# Nanobody design against a Roadblock/LAMTOR2 domain

A loop arginine flanked by two acidic residues marked this site on a Roadblock/LAMTOR2 domain-containing protein from an Acidobacteriota bacterium. Nearby lay hydrophobic strand residues and the end of the last helix. All structures and binding outcomes here were computed, and none was measured.

Target sequence: MLDGVEGAVGVGFVDREGETIQLEGQLEDYSHRVHLAYQGILVQNLRQIHQKDSFSWLISVHQRLTVVVKPLKNAYFLVLTLEHRKDLHKALMQLEDAAQELNQEL

Starting nanobody: QVQLVESGGGLVQAGGSLRLSCAASGITSSSYEMAWYRQDPGKQRALVARIFGKKITNYDDSVKGRFTISRDNAKNTVHLQMNSLKPEDTAVYYCNARENESYPDYWGQGTQVTVSS

Predicted starting complex, target first:
């Protein structure tokens, strides 16, 4: 289901604790550690915020990478890691499609 | 009140198969994650397989291709089909249920699986 986000460094489907359910992408050591950090600590904190006031996206732009966190049903999340030179708009559209597929399964 | 009852464990020769079942009562939503964990003596429980929602599954690498988790939402049951069993699969297997939005987890009492050489 996650293979629909082309050009991503990584796309993770994670539970409320940030544990990986599925992960797709061409993750190298640096990108992998950035991606896992977002899956771990930040997802747990973002879950509490989303429960109080739901959000559709959180986008964090770093020096080399853009990270997108997208909430799913039942407190699951998608985490997208993307290089800045890639088309963010296209990746967000593809992430939305993946979210719709996962929400039908959840 | 959630209750989980495991069955299907036993003694089997290497290369054989077992099918574990977990009957869940008090669960009214398919949004519960259902899982199988194993526990070796003196160790913490370790994930073997988990099913999310309808058909999304996750397996420990050591059992991929040999074990299959499935659920029957009409009966609120989850199964673990264990094929090509090895002596190292010997452990107590526990059924687990959790709702991702809520705490705590629910656990069964465990069922012994013993694989002889």
């Amino acid at each position: 289901m996650l293979d629909g986000v082309e050009g991503a460094v990584g796309v993770g489907f994670v539970d409320r604790e940030g544990e990986t359910i599925q992960l797709e992408g061409q993750l190298e050591d640096y990108s992998h550690r950035v991606h896992l950090a977002y899956q771990g600590i930040l997802v747990q904190n973002l879950r509490q915020i989303h429960q109080k006031d739901s959000f559709s996206w959180l986008i964090s732009v770093h020096q080399r990478l853009t990270v997108v966190v997208k909430p799913l049903k039942n407190a699951y999340f998608l985490v997208l890691t993307l290089e800045h030179r890639k088309d963010l708009h296209k990746a967000l559209m593809q992430l939305e499609d993946a979210a719709q597929e996962l929400n039908q399964e959840l | 009140q959630v209750q989980l009852v495991e069955s299907g464990g036993g003694l089997v020769q290497a290369g054989g198969s077992l099918r574990l079942s977990c009957a869940a009562s008090g669960i009214t939503s398919s949004s519960y994650e259902m899982a199988w964990y194993r526990q070796d003596p003196g160790k913490q429980r370790a994930l073997v397989a988990r099913i999310f929602g309808k058909k999304i599954t996750n397996y420990d690498d050591s059992v991929k291709g040999r074990f299959t988790i499935s659920r029957d939402n009409a009966k609120n049951t989850v199964h673990l089909q264990m094929n090509s069993l090895k002596p190292e699969d010997t452990a107590v297997y526990y059924c687990n249920a959790r709702e991702n939005e809520s705490y705590p987890d629910y656990w069964g009492q465990g069922t012994q699986v013993t694989v002889s050489s």

Numbering is sequential along each chain, and all mutations were in the nanobody. At the start, its CDR2 lay against the target's F13, I21, Y76 and E105. CDR3 met the target's R16 loop and N74 to Y76, with N100 hydrogen bonding to the backbone of both.

## 1. Positions 55, 101 and 102

With K to R at position 55, E to D at 101 and S to G at 102, predicted binding was weaker. E101 had rested against target N74, and the S102 backbone had hydrogen bonded to target R16. The mutant could not be placed reliably, leaving the cause unclear.

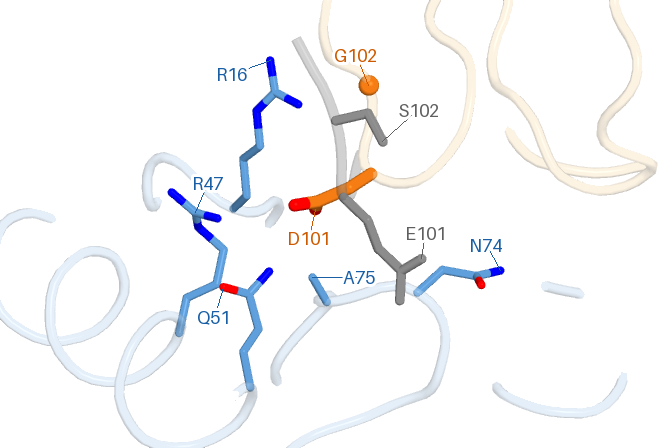
E to D at 101 and S to G at 102, laid onto the earlier pose near target R16, N74 and A75, with old side chains gray, new ones orange and target residues blue. The close-ups each come from a single predicted structure, whose polar contacts are dashed; the text counts only contacts that most of the models share.

## 2. Positions 55 and 105

Changing K to R at position 55 and D to F at 105 was expected to reduce affinity. Nanobody D105 had formed a salt bridge with target R16, which phenylalanine cannot do, though no dependable pose emerged to support that explanation.

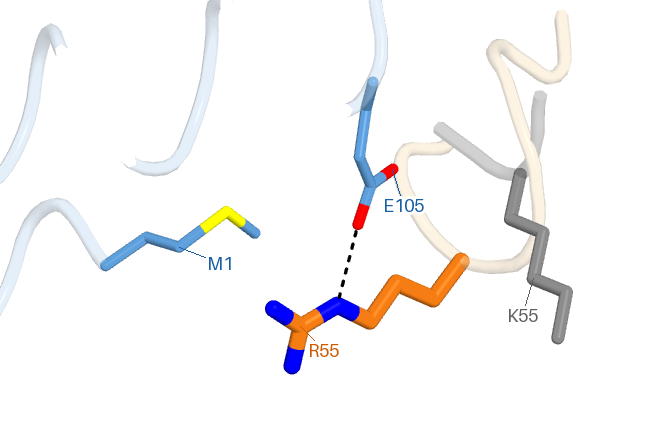
K to R at 55, with target M1 and E105.

## 3. Positions 33, 52 and 56

Computed binding went down with E to V at position 33, F to I at 52 and I to V at 56. E33 had hydrogen bonded to target Y76, F52 had covered I21 and Y76, and I56 had met F13 and E105. Smaller side chains may have filled this surface poorly, but the pose was uncertain.

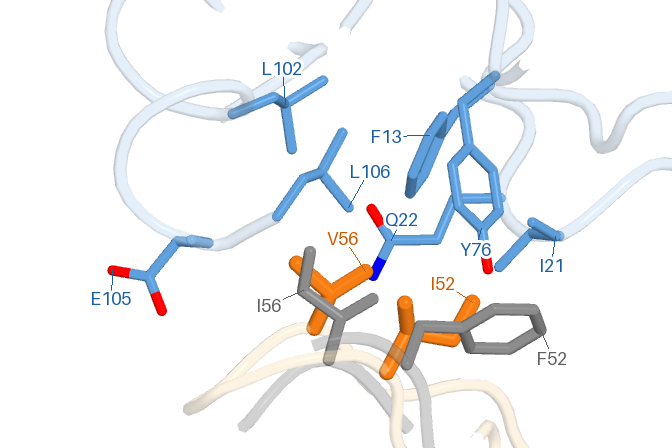
I to V at 56 and F to I at 52, with target F13, I21, Y76 and E105.

## 4. Positions 58, 98 and 101

The combination of N to L at position 58, R to F at 98 and E to R at 101 was expected to hurt. The new side chains could not reproduce N58's hydrogen bond to the target's I21 backbone or R98's salt bridges with D15 and E17. No convincing pose was found.

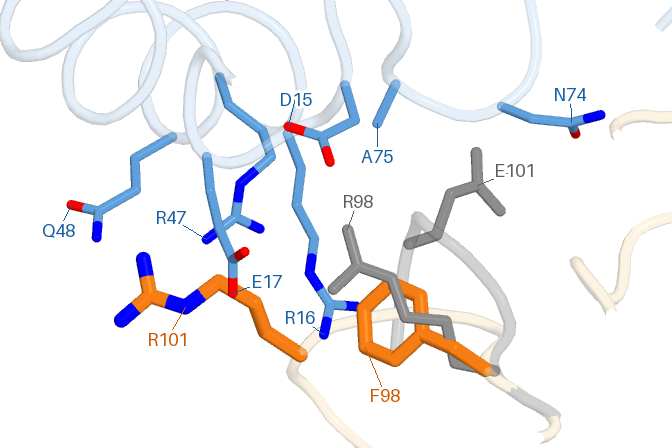
E to R at 101 and R to F at 98, laid onto the earlier pose near target D15, R16, E17 and N74.

## 5. Positions 99 and 102

For E to D at position 99 with S to T at 102, predicted binding was stronger, and this mutant became the running best. Both positions gave up backbone hydrogen bonds to target R16, but E101 now made one. K55 settled against target E105, and N100 against D15. The benefit may have come from reseating the loops.

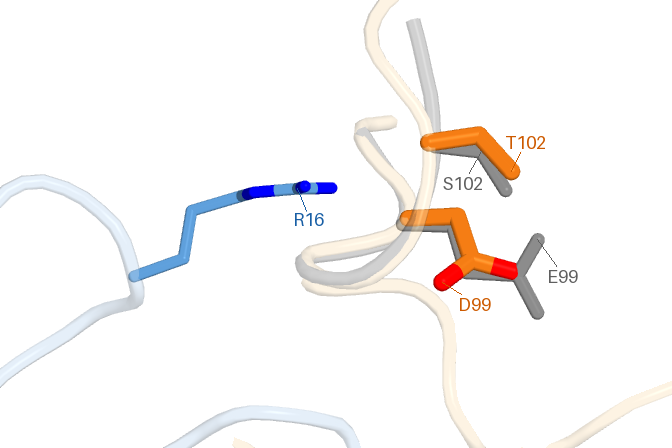
S to T at 102 and E to D at 99, with target R16.

## 6. Positions 55 and 101

Together, K to R at position 55 and E to N at 101 were expected to reduce affinity. R55 gained a salt bridge with target E105. N101 hydrogen bonded to target N74 but lost the glutamate's backbone bond to R16 and its contact with A75. Those losses may have outweighed the gains.

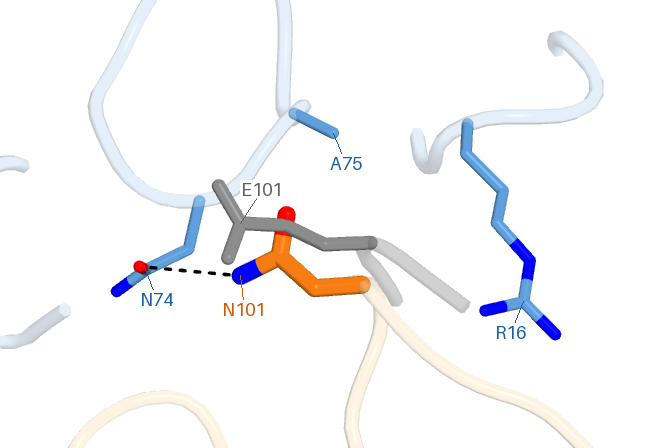
E to N at 101, with target R16, N74 and A75.

## 7. Positions 33, 55 and 101

Computed binding fell sharply with E to P at position 33, K to R at 55 and E to Y at 101. Proline could not keep the hydrogen bond to target Y76, and tyrosine may have been too bulky beside N74 and A75. The mutant's placement was too uncertain to tell.

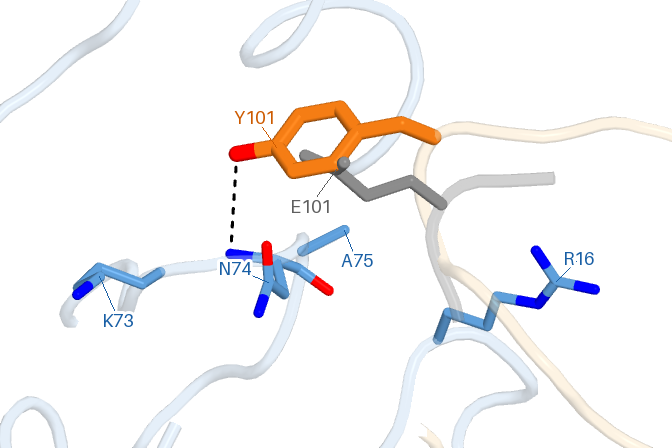
E to Y at 101, with target R16, N74 and A75.

## 8. Positions 33 and 105

Pairing E to K at position 33 with D to G at 105 was expected to hurt greatly. Nanobody D105 no longer had a stable contact in the running best, whereas E33 still bonded to target Y76. Charge reversal there was a plausible cause, though glycine could also have loosened CDR3, and the pose was unresolved.

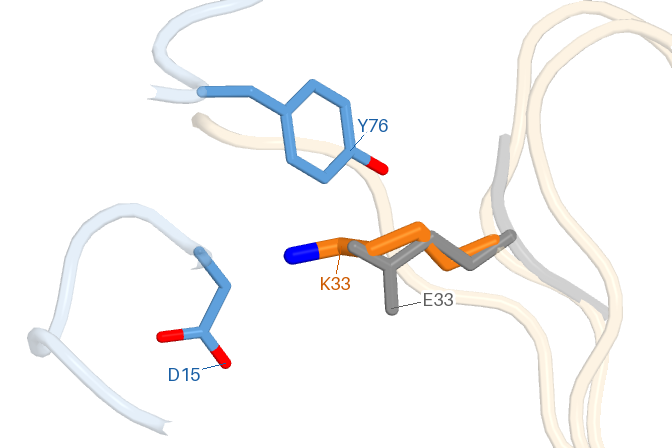
E to K at 33, laid onto the earlier pose near target D15 and Y76.

## 9. Positions 29, 99 and 101

Predicted binding was much weaker after S to D at position 29, D to E at 99 and E to Y at 101. Of the replaced residues, only E101 had consistently touched the target. That cast suspicion on the tyrosine again, without isolating it or yielding a reliable pose.

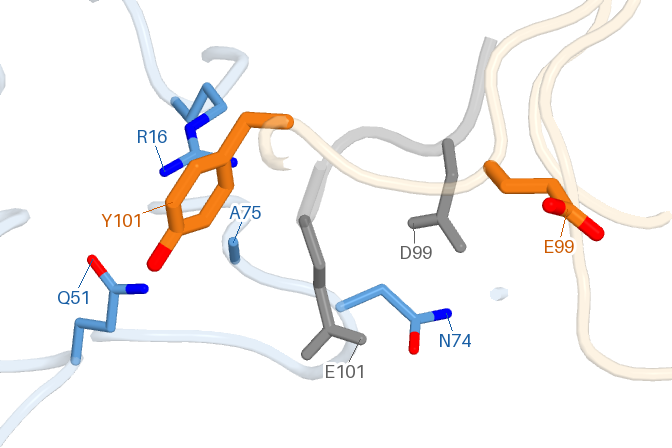
E to Y at 101 and D to E at 99, laid onto the earlier pose near target R16, N74 and A75.

## 10. Positions 101 and 102

Introducing E to D at position 101 and T to G at 102 was expected to reduce affinity greatly. T102 had only grazed target R16, while E101 had bridged R16, N74 and A75. A shorter acid beside a flexible glycine may have unsettled the loop, and no trustworthy pose was obtained.

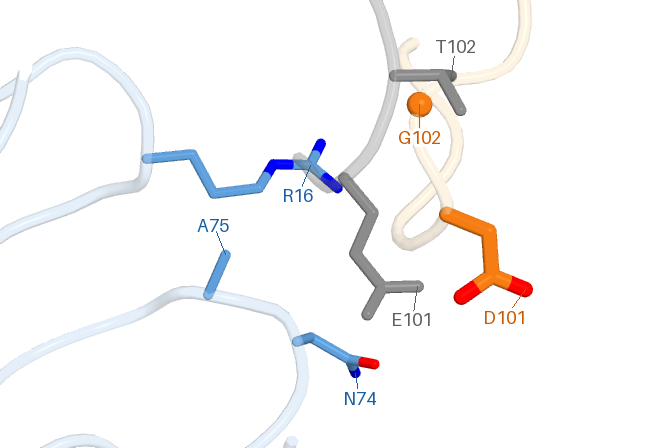
E to D at 101 and T to G at 102, with target R16, N74 and A75.

## 11. Positions 52, 55 and 101

With F to Y at position 52, K to R at 55 and E to N at 101, computed binding went up, giving a new running best. R55 formed a salt bridge with target E105, while N101 kept only the N74 contact. This mutant differed from mutant 6 solely by Y52, so the tyrosine made the difference in this background. It touched target I21 and Y76 just as phenylalanine had, so the contacts did not explain why.

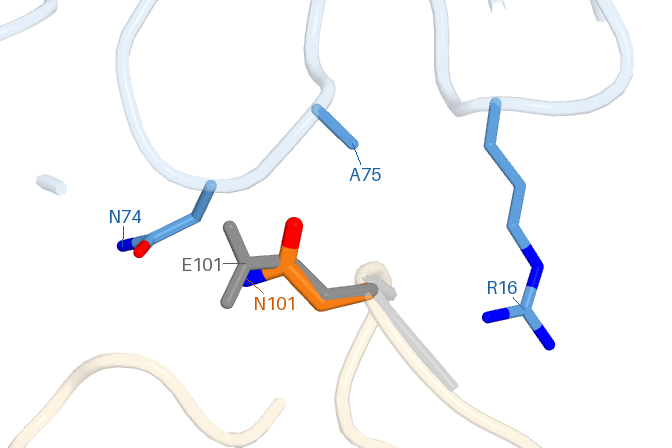
E to N at 101, with target R16, N74 and A75.

## 12. Positions 101 and 103

The mutations N to D at position 101 and Y to W at 103 were expected to hurt. D101 stayed against target N74 and W103 against R16, but the tyrosine's hydrogen bond to E17 disappeared. That loss may have contributed, as may the new charge.

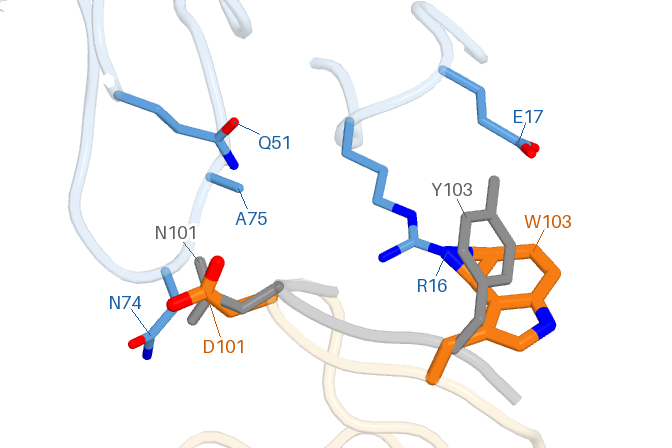
N to D at 101 and Y to W at 103, with target R16, E17 and N74.

## 13. Positions 53, 56 and 101

Predicted binding was far weaker with G to E at position 53, I to M at 56 and N to R at 101. E53 gained a hydrogen bond to target N74, R101 stayed beside N74, and M56 added contact with L106 and a backbone bond to E105. However, the pose shifted: Y52 left target I21, and K54 lost its bonds to the Q104 and E105 backbone. The larger side chains may have displaced CDR2.

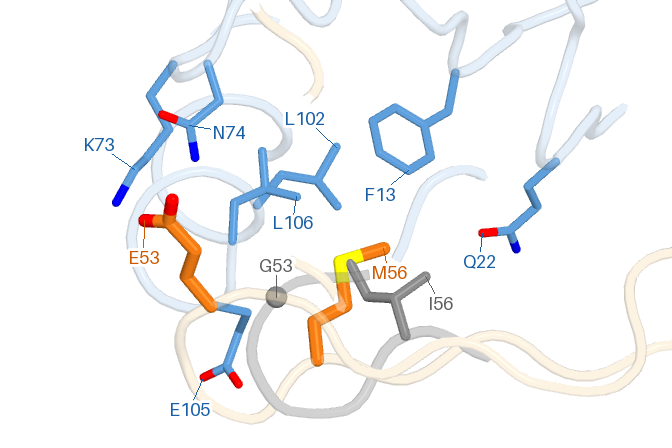
I to M at 56 and G to E at 53, with target F13, N74, E105 and L106.

## 14. Positions 31 and 56

Computed binding dropped steeply with S to L at position 31 and I to T at 56. S31 had sat against target N74, and I56 against F13 and E105. Leucine may have crowded the first spot, or polar threonine may have suited F13 poorly. The pose remained undetermined.

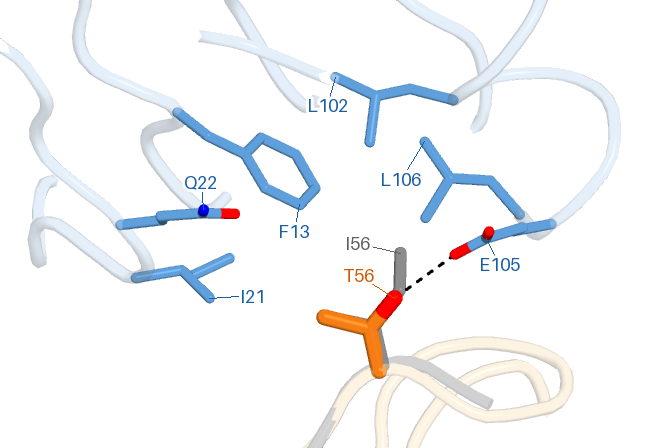
I to T at 56, with target F13, E105 and L106.

## 15. Positions 33, 101 and 103

Combining E to S at position 33, N to E at 101 and Y to G at 103 was expected to enhance affinity, and the mutant became the running best. E101 recovered its backbone bond to target R16 and its contact with A75. S33 and G103 only brushed the target, giving up hydrogen bonds to Y76 and E17, and R98 lost its salt bridge with D15. Better seating at 101 may have compensated, though no mutation was isolated.

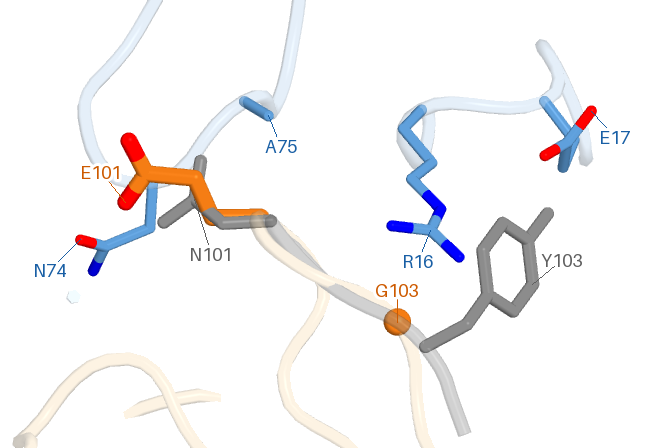
N to E at 101 and Y to G at 103, with target R16, E17, N74 and A75.

## 16. Positions 52, 56 and 99

Taken together, Y to D at position 52, I to N at 56 and D to W at 99 were expected to hurt badly. Polar side chains replaced those covering target I21, Y76, F13 and L106, while a large ring arrived near R16. Lost hydrophobic contact was a likely cause, but the mutant had no credible placement.

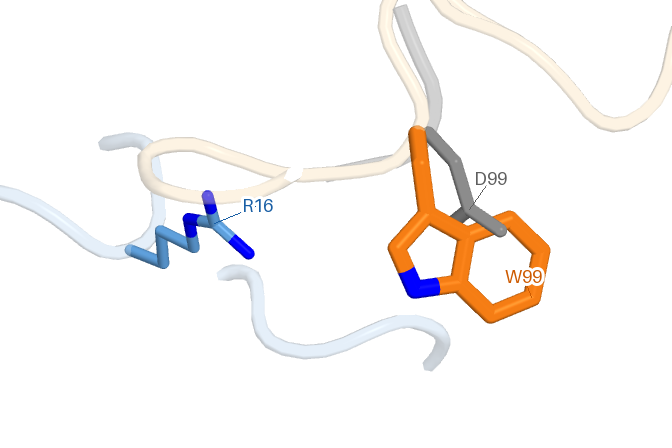
D to W at 99, laid onto the earlier pose near target R16.

## The final design and what the target favored

Mutant 15 was the best overall, carrying S33, Y52, R55, D99, T102 and G103, with E101 restored. Its predicted binding was far stronger than at the start, and its modelled interface was moderately confident.

Final nanobody: QVQLVESGGGLVQAGGSLRLSCAASGITSSSYSMAWYRQDPGKQRALVARIYGKRITNYDDSVKGRFTISRDNAKNTVHLQMNSLKPEDTAVYYCNARDNETGPDYWGQGTQVTVSS

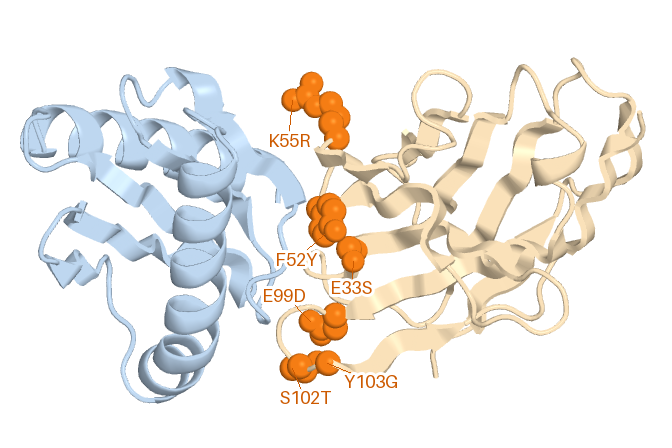
The whole final complex, with the target pale blue, the binder pale orange and side chains that differ from the start as orange spheres.

In CDR2, the predictions favored tyrosine at 52 over target I21 and Y76, and isoleucine at 56 against F13, E105 and L106. R55 paired with target E105, though its benefit was never isolated. K54 bonded to the backbone at the end of the target's helix.

In CDR3, they favored glutamate at 101, spanning target R16, N74 and A75, beside the never-mutated N100 and its hydrogen bonds to the target backbone. Small residues were accommodated at 33 and 103, and serine at 31 rested against target N74.

The predictions argued against a nonaromatic residue at 52, replacing I56, glycine at 102, and aspartate, arginine or tyrosine at 101, although each was tried only alongside other mutations. Above all, they favored keeping both loops seated over adding polar contacts that came with a shifted pose.